Interviewer: The target is the iron-sulfur cluster assembly protein CyaY from Rhodospirillales: MSLDESEFIKLAAQTLEKYLTAIEAVEPDDADADLQDGVLTIEFDDGRIFIVNRHVPLRQIWLSSPVSGAGHFDYQAGKWIAARDGRDLAVTLSAELSDLLNADVRLG

The starting nanobody, numbered sequentially along its chain, is: QVQLQESGGGLVQPGGSLRLSCAASGTNVRLSNLGWYRQAPGKERELVASILVSDMTYYAESVEGRFTISRDNVKNTLYLQMNSLKPEDTAMYYCRDEISGSWGQGTQVTVSS

Folding the sequences together gives this model.
């Protein structure tokens, strides 16, 4: 059962804004985060980039990670869950960003 | 103001190929999420292919392996390469800028045996 398009856009926006705020609170020295038009970009000084983007037609959030590669996440019971393997988006990003930034990043 | 104009449609025999173009202005195809949709007579418009800012792509099952979405950042143009065309691919094809919600006017593709 899919979300209505406007509901999905709202939920995705809330999620990405929350992630941006949490990442900025870490005040990372070697990465910059930016959220524009539903695209969250986290660019490291060495050129590695995370992109977290909404895919409106499928009602998914899509992750392009330099650590774990591609991920496609559905909204389920307040969480974004990978259709392929059940990973939680917030947990996955928190672990990967914490490792790369040597900091405690908690997105979920 | 985002404006999109499709071209490249036409009449083709089954098994043939066409390349659709979507010229964009008011948006940068490199920085946008873009899609190709199609609508056959009496049917709802359906997503055919997408390409996101990350270059991640999606294809509908009915066209996977036959169609390829791409973009030319210099010409600010989105493309759909359609190979091995079938009569069921007959439809009006539209490009869409998913960020602004803007649609093109469409280009007709007709595959007749």
């Amino acid at each position: 059962m899919s979300l209505d398009e406007s509901e999905f856009i709202k939920l995705a926006a809330q999620t990405l804004e929350k992630y941006l705020t949490a990442i900025e609170a870490v005040e990372p020295d070697d990465a910059d985060a930016d959220l524009q038009d539903g695209v969250l970009t986290i660019e490291f000084d060495d050129g590695r980039i995370f992109i977290v983007n909404r895919h409106v037609p499928l009602r998914q959030i899509w992750l392009s990670s330099p650590v774990s590669g591609a991920g496609h996440f559905d909204y389920q019971a307040g969480k974004w869950i990978a259709a392929r393997d059940g990973r939680d988006l917030a947990v996955t990003l928190s672990a990967e960003l914490s490792d790369l930034l040597n900091a405690d990043v908690r997105l979920g | 103001q985002v404006q999109l104009q499709e071209s490249g449609g036409g009449l083709v025999q089954p098994g043939g190929s066409l390349r659709l173009s979507c010229a964009a202005s008011g948006t940068n195809v490199r920085l946008s999420n873009l899609g190709w949709y199609r609508q056959a007579p009496g049917k709802e418009r359906e997503l055919v292919a997408s390409i996101l800012v990350s270059d991640m792509t999606y294809y509908a099952e009915s066209v996977e392996g036959r169609f390829t979405i791409s973009r030319d950042n210099v010409k600010n143009t989105l493309y759909l390469q359609m190979n091995s065309l079938k009569p069921e691919d007959t439809a009006m094809y539209y490009c869409r800028d998913e960020i602004s919600g803007s649609w093109g006017q469409g280009t007709q593709v007709t595959v007749s045996s």

Designer: Every structure and change in binding here is a computer prediction, not a measurement.

Interviewer: The first mutant is Asn33Asp+Ser50Val+Arg96Leu. What do the original residues do?

Designer: Asn33 in CDR1 hydrogen-bonds to target Asn53, Ser50 in CDR2 hydrogen-bonds to target His55, and Arg96 in CDR3 forms a salt bridge with target Glu5. Predicted affinity decreases sharply, and no reliable pose emerges. Valine and leucine cannot make those polar links, which probably matters.

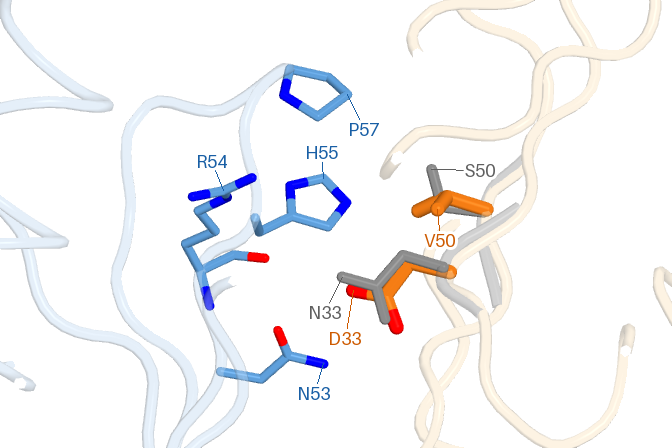
Asn33Asp and Ser50Val overlaid on the parent pose near Asn53, Arg54 and His55, with old side chains gray, new ones orange and target residues blue. Only one of the repeated predictions is pictured each time, with dashes for its possible hydrogen bonds; the description keeps to bonds found in a majority of the models.

Interviewer: What about Ser50Tyr+Thr57Ser+Ile99Val?

Designer: Besides Ser50 on His55, this involves Thr57, which grazes target Trp62, and Ile99, which rests on the target's loop residue Asp37. The combination is predicted to be severely damaging, leaving the binding mode uncertain. Tyrosine may be too large for the serine's place against the target strand.

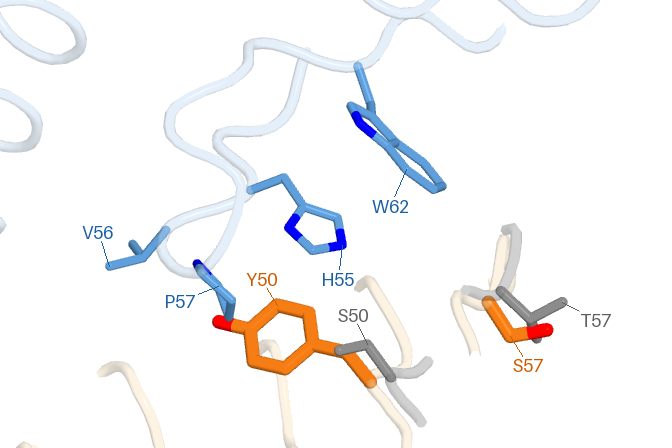
Ser50Tyr and Thr57Ser beside target His55, Pro57 and Trp62.

Interviewer: How does Asn33Asp+Met56Leu fare?

Designer: Asn33 has its bond to target Asn53, while Met56 in CDR2 lies across target Trp62, Leu63, Ser64 and Ala70. The mutant ranks worse. Asp33 gains a salt bridge with target Arg54, and nanobody Ser54 hydrogen-bonds to Asn53, but the shorter Leu56 reaches only Trp62 and Ser64. Ser54 also leaves target Ile51, and Ile99 leaves Asp37. The lost packing may outweigh the polar gains.

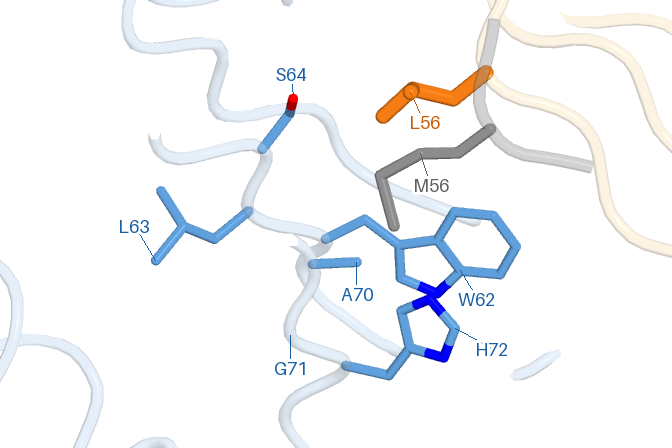
Met56Leu among target Trp62, Leu63, Ser64 and Ala70.

Interviewer: And Leu31Arg+Asn33Asp+Met56Leu?

Designer: That is the same pair plus a replacement of CDR1's Leu31, which has no lasting contact with the target. Predicted affinity increases, and this becomes the parent sequence. Arg31 lies against target Asp37 and forms a salt bridge with it, Asp33 again pairs with Arg54, and Leu56 rests on Trp62. Nanobody Val53 now reaches Asp37 too. Only Leu31Arg separates this mutant from the previous one, so it makes the difference here, probably by engaging that acidic loop.

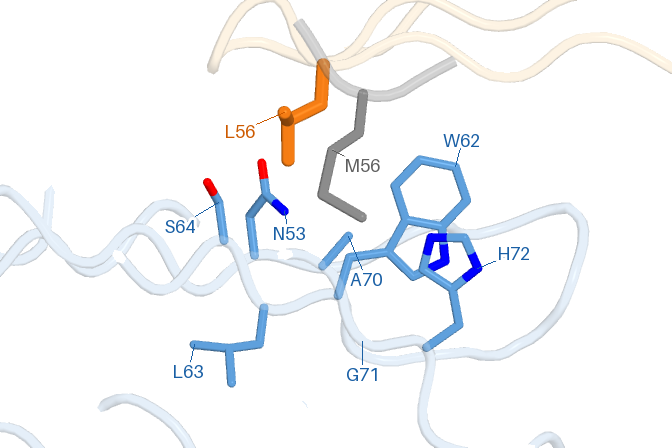
Met56Leu near target Asn53, Trp62, Ser64 and Ala70.

Interviewer: From there, what does Leu52Phe+Ile99Val do?

Designer: In the parent sequence, Leu52 in CDR2 nestles against target His55 and Trp62, and Ile99 leans on target Arg54. The change is computed to be highly unfavorable, with no convincing complex. Both replacements stay hydrophobic, so shape is the likelier problem: phenylalanine could crowd the target's rings, while valine shortens the reach of CDR3.

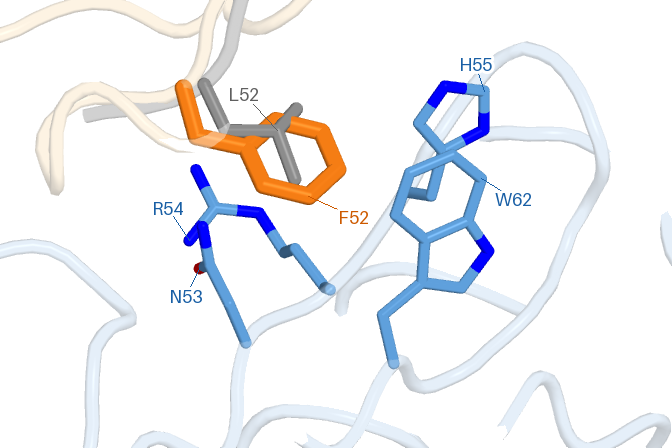
Leu52Phe next to target Asn53, His55 and Trp62.

Interviewer: Next is Asp33Tyr+Ser50Thr+Leu52Lys.

Designer: These residues supply the salt bridge to target Arg54, the hydrogen bond to His55, and the packing against His55 and Trp62. The mutant ranks far worse and cannot be placed with confidence. Threonine keeps a hydroxyl, but tyrosine removes the negative charge and lysine brings a positive one near Arg54, plausibly a poor electrostatic match.

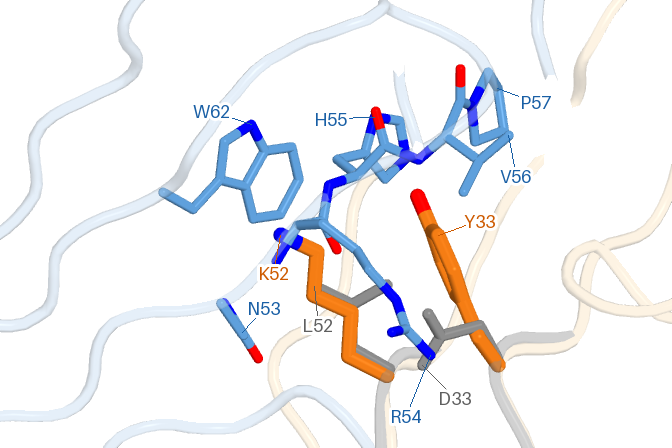
Leu52Lys and Asp33Tyr on the parent pose, near target Arg54, His55 and Trp62.

Interviewer: What happens with Arg31Ser+Leu52Pro?

Designer: Arg31 holds the salt bridge to target Asp37, and Leu52 sits against target His55 and Trp62. The pair is predicted to improve binding, and both are carried into the parent sequence. Ser31 still touches Asp37, without a salt bridge, and Pro52 only skims target Asn53 and Arg54. Elsewhere, nanobody Ser54 settles against Asn53, Leu56 against target Ile51, and Ile99 against the target's helix residue Ile9. The replaced residues' own contacts do not explain the gain. Proline may shape CDR2 so that its neighbors fit more closely, but neither replacement appears alone.

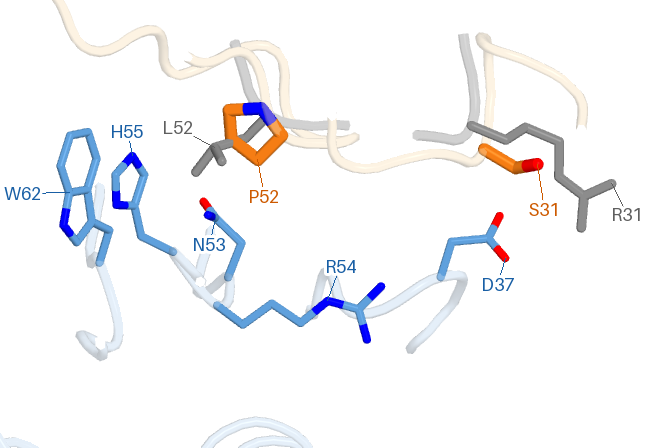
Leu52Pro and Arg31Ser with target Asp37, Asn53, Arg54, His55 and Trp62.

Interviewer: How about Ser31Lys+Pro52His+Ile99Asp?

Designer: Ser31 touches target Asp37, Pro52 has only its glancing contacts, and Ile99 lies against target Ile9 and Arg54. Predicted affinity decreases steeply, and the pose is unresolved. Since arginine can be accommodated at 31, I suspect the other replacements more: histidine removes proline's backbone constraint, and aspartate puts a charge beside hydrophobic Ile9.

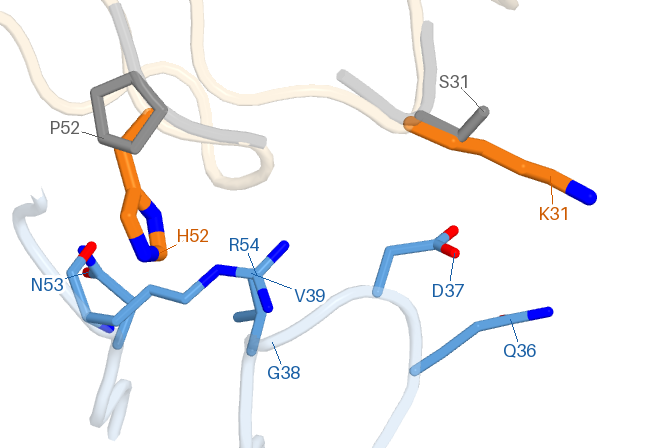
Pro52His and Ser31Lys on the parent pose, near target Asp37, Asn53 and Arg54.

Interviewer: What do Asp33Phe+Glu98Val replace?

Designer: Asp33 is the partner of target Arg54. Glu98 in CDR3 rests on target Val56 and Pro57, close to the like-charged Glu5. Together the replacements are predicted to impair binding badly, giving no dependable pose. Valine should relieve the repulsion, but any benefit may be swamped by exchanging a salt bridge for a bulky ring at 33.

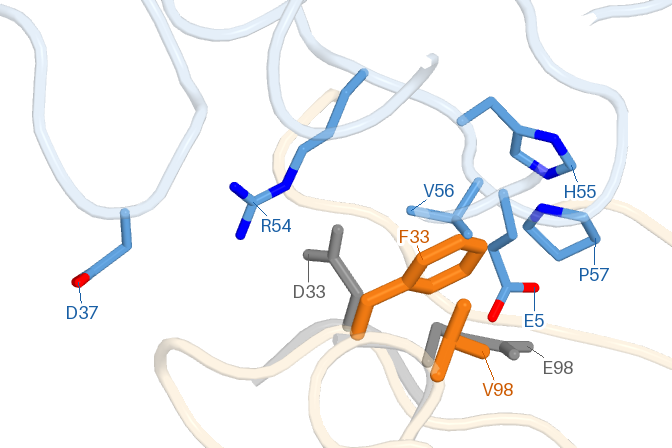
Asp33Phe and Glu98Val on the parent pose, near target Glu5, Arg54, Val56 and Pro57.

Interviewer: And Ser31Asn+Asp33Tyr+Val53Lys?

Designer: Ser31 and Asp33 meet target Asp37 and Arg54, while Val53 in CDR2 fits against target Asp37 and Val39. This ranks much worse, with no clear docking position. The Arg54 pairing is again impossible, and lysine, although it complements Asp37 in charge, may cover the nonpolar Val39 poorly.

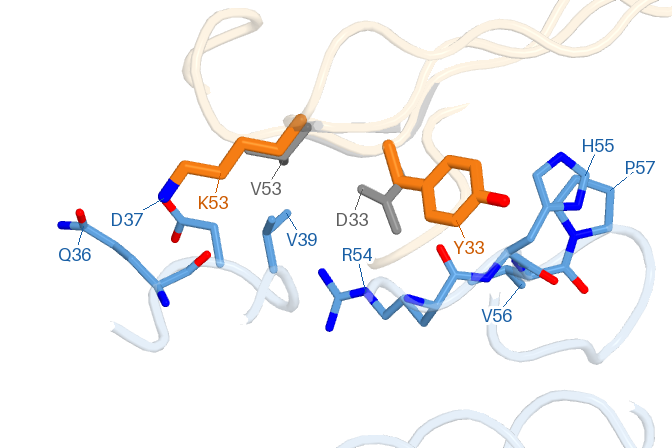
Asp33Tyr and Val53Lys on the parent pose, near target Asp37, Val39 and Arg54.

Interviewer: Ser50Gly+Ser54Asp changes two serines in CDR2. What is predicted?

Designer: Ser50 hydrogen-bonds to target His55. Ser54 hydrogen-bonds to target Asn53 and lies against Val39. Replacing both is computed to be strongly unfavorable, and no trustworthy pose results. Glycine has no hydroxyl to offer, and aspartate may pay a price for shedding water beside Val39.

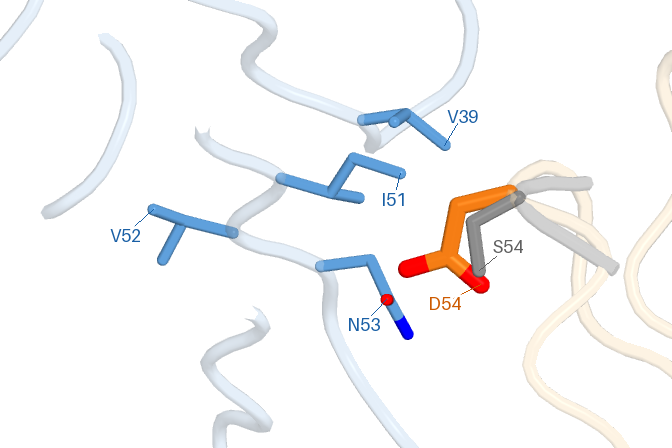
Ser54Asp on the parent pose, near target Val39, Ile51 and Asn53.

Interviewer: What about Ser31Ala+Ser50Gly?

Designer: Here the serines are those facing target Asp37 and His55. The mutant is predicted to be very damaging, again without a credible complex. Alanine is a mild replacement at a position that accepts quite different residues, so suspicion falls on Ser50Gly, shared with the previous mutant. Losing the His55 bond, or loosening the backbone, could be responsible.

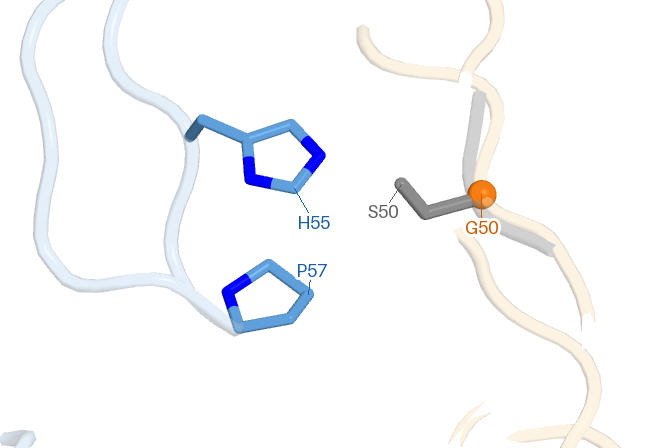
Ser50Gly on the parent pose, beside target His55 and Pro57.

Interviewer: How does Leu56Gln+Arg96Lys+Glu98Asn compare?

Designer: Leu56 covers target Ile51 and Ser64, Arg96 pairs with target Glu5, and Glu98 sits on target Val56 and Pro57. Predicted affinity decreases greatly, with no firm pose to inspect. Glutamine makes a hydrophobic contact polar, and lysine keeps the charge but may miss arginine's reach and geometry. Their effects cannot be separated from that of Asn98.

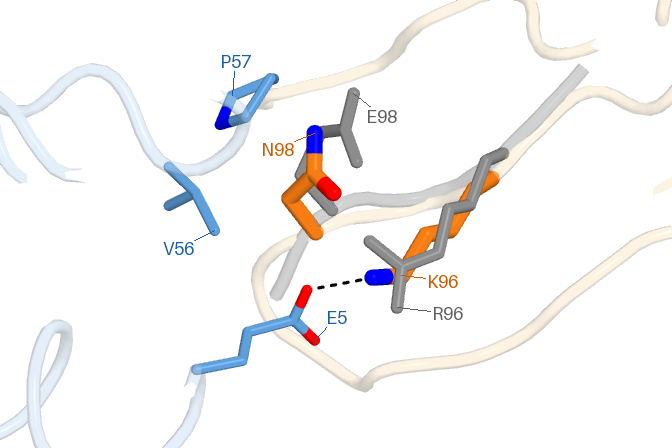
Glu98Asn and Arg96Lys near target Glu5, Val56 and Pro57.

Interviewer: Now Asp33Asn+Leu56Met+Ile99Phe.

Designer: This restores the starting residues at 33 and 56, which now contact target Arg54 and the Ile51 and Ser64 patch, and enlarges Ile99, which meets target Ile9 and Arg54. It ranks far below the parent sequence, and its placement is uncertain. Asparagine and methionine are compatible with the starting pose, so either phenylalanine is too bulky or they suit the proline-containing loop less well.

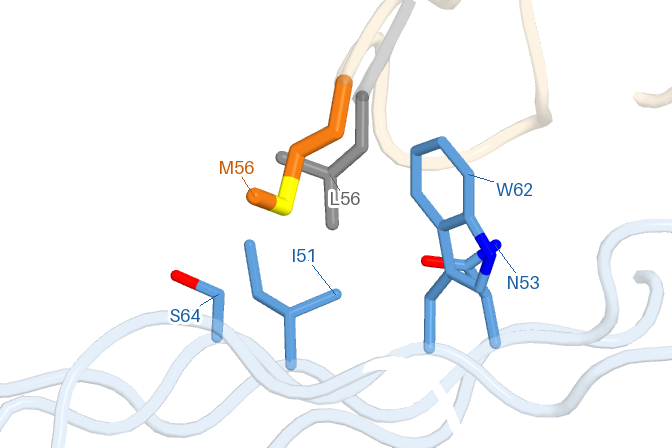
Leu56Met on the parent pose, among target Ile51, Asn53, Trp62 and Ser64.

Interviewer: What is the outcome for Asp33Tyr+Ser54Phe+Glu98Val?

Designer: The old residues provide the salt bridge to target Arg54, the hydrogen bond to Asn53, and the contact with Val56 and Pro57. The set is computed to be heavily unfavorable, yielding no reliable arrangement. Aromatic rings replace small polar side chains, probably sacrificing both bonds while crowding the target's strands.

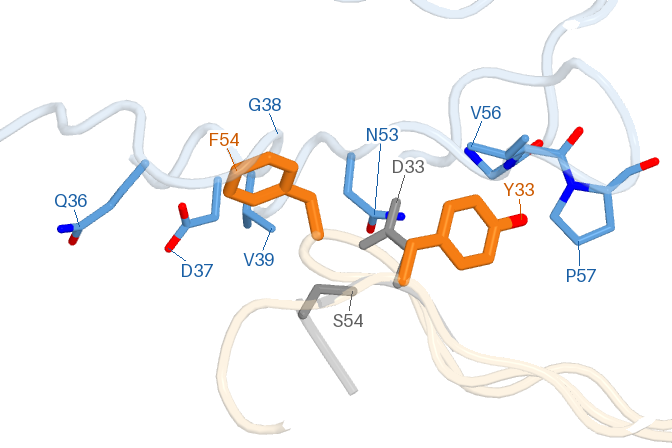
Ser54Phe and Asp33Tyr on the parent pose, near target Asp37, Val39, Asn53 and His55.

Interviewer: And Ser31Pro+Leu56Gly+Thr57Arg?

Designer: Ser31 touches target Asp37, Leu56 covers Ile51 and Ser64, and Thr57 just brushes Trp62. This is predicted to impair binding severely, with no well-defined pose. Glycine would leave Ile51 exposed, and proline could distort CDR1, though arginine may also contribute.

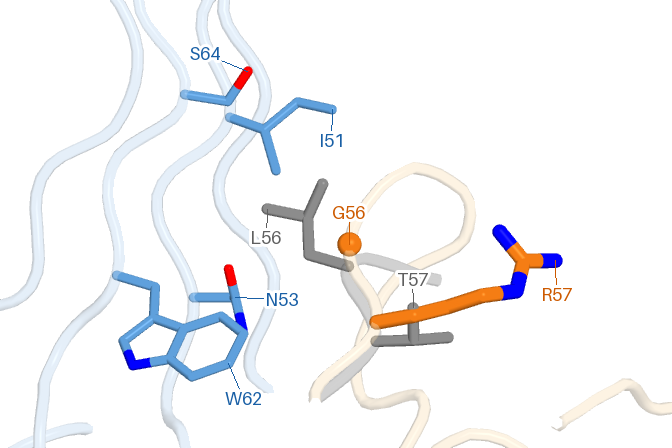
Leu56Gly and Thr57Arg near target Ile51, Trp62 and Ser64.

Interviewer: Which design comes out best overall?

Designer: The one carrying Leu31Ser+Asn33Asp+Leu52Pro+Met56Leu. It ranks far better than the start, although confidence in its predicted interface is only moderate.

Its sequence is: QVQLQESGGGLVQPGGSLRLSCAASGTNVRSSDLGWYRQAPGKERELVASIPVSDLTYYAESVEGRFTISRDNVKNTLYLQMNSLKPEDTAMYYCRDEISGSWGQGTQVTVSS

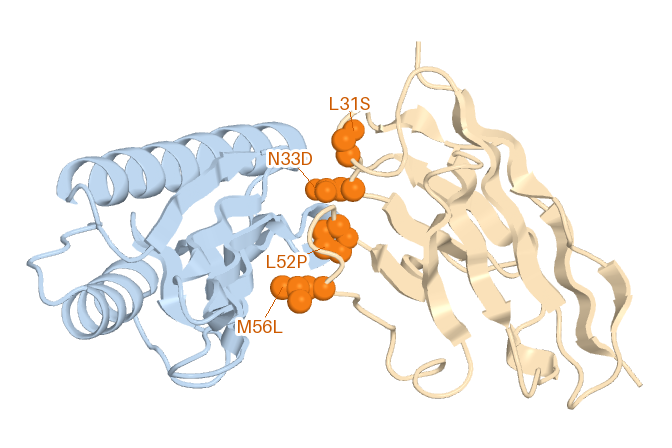
The whole final complex, with the target pale blue, the nanobody pale orange and side chains that differ from the start as orange spheres.

Interviewer: What does this target want from a binder?

Designer: The predictions favor complementary charges: aspartate at nanobody position 33 for target Arg54, and arginine at 96 for target Glu5. Between and around them, they favor small hydroxyl side chains, with Ser50 bonding to target His55 and Ser54 to target Asn53. Position 31 does well touching target Asp37, but need not be charged, and the preferred design pairs serine there with proline at 52.

Hydrophobic packing completes the modelled interface. Nanobody Val53 meets target Val39, Leu56 meets Ile51, Ile99 meets Ile9, framework Leu47 meets Pro57, and Tyr58 lies against His55, Leu58 and Trp62.

The predictions disfavor mutants that replace Ser50, put aromatic rings at 33, 50, 52, 54 or 99, or make the hydrophobic contacts polar. Even those removing Glu98's charge near target Glu5 rank poorly. Because these replacements all come in combinations, they are patterns to avoid rather than verdicts on single residues.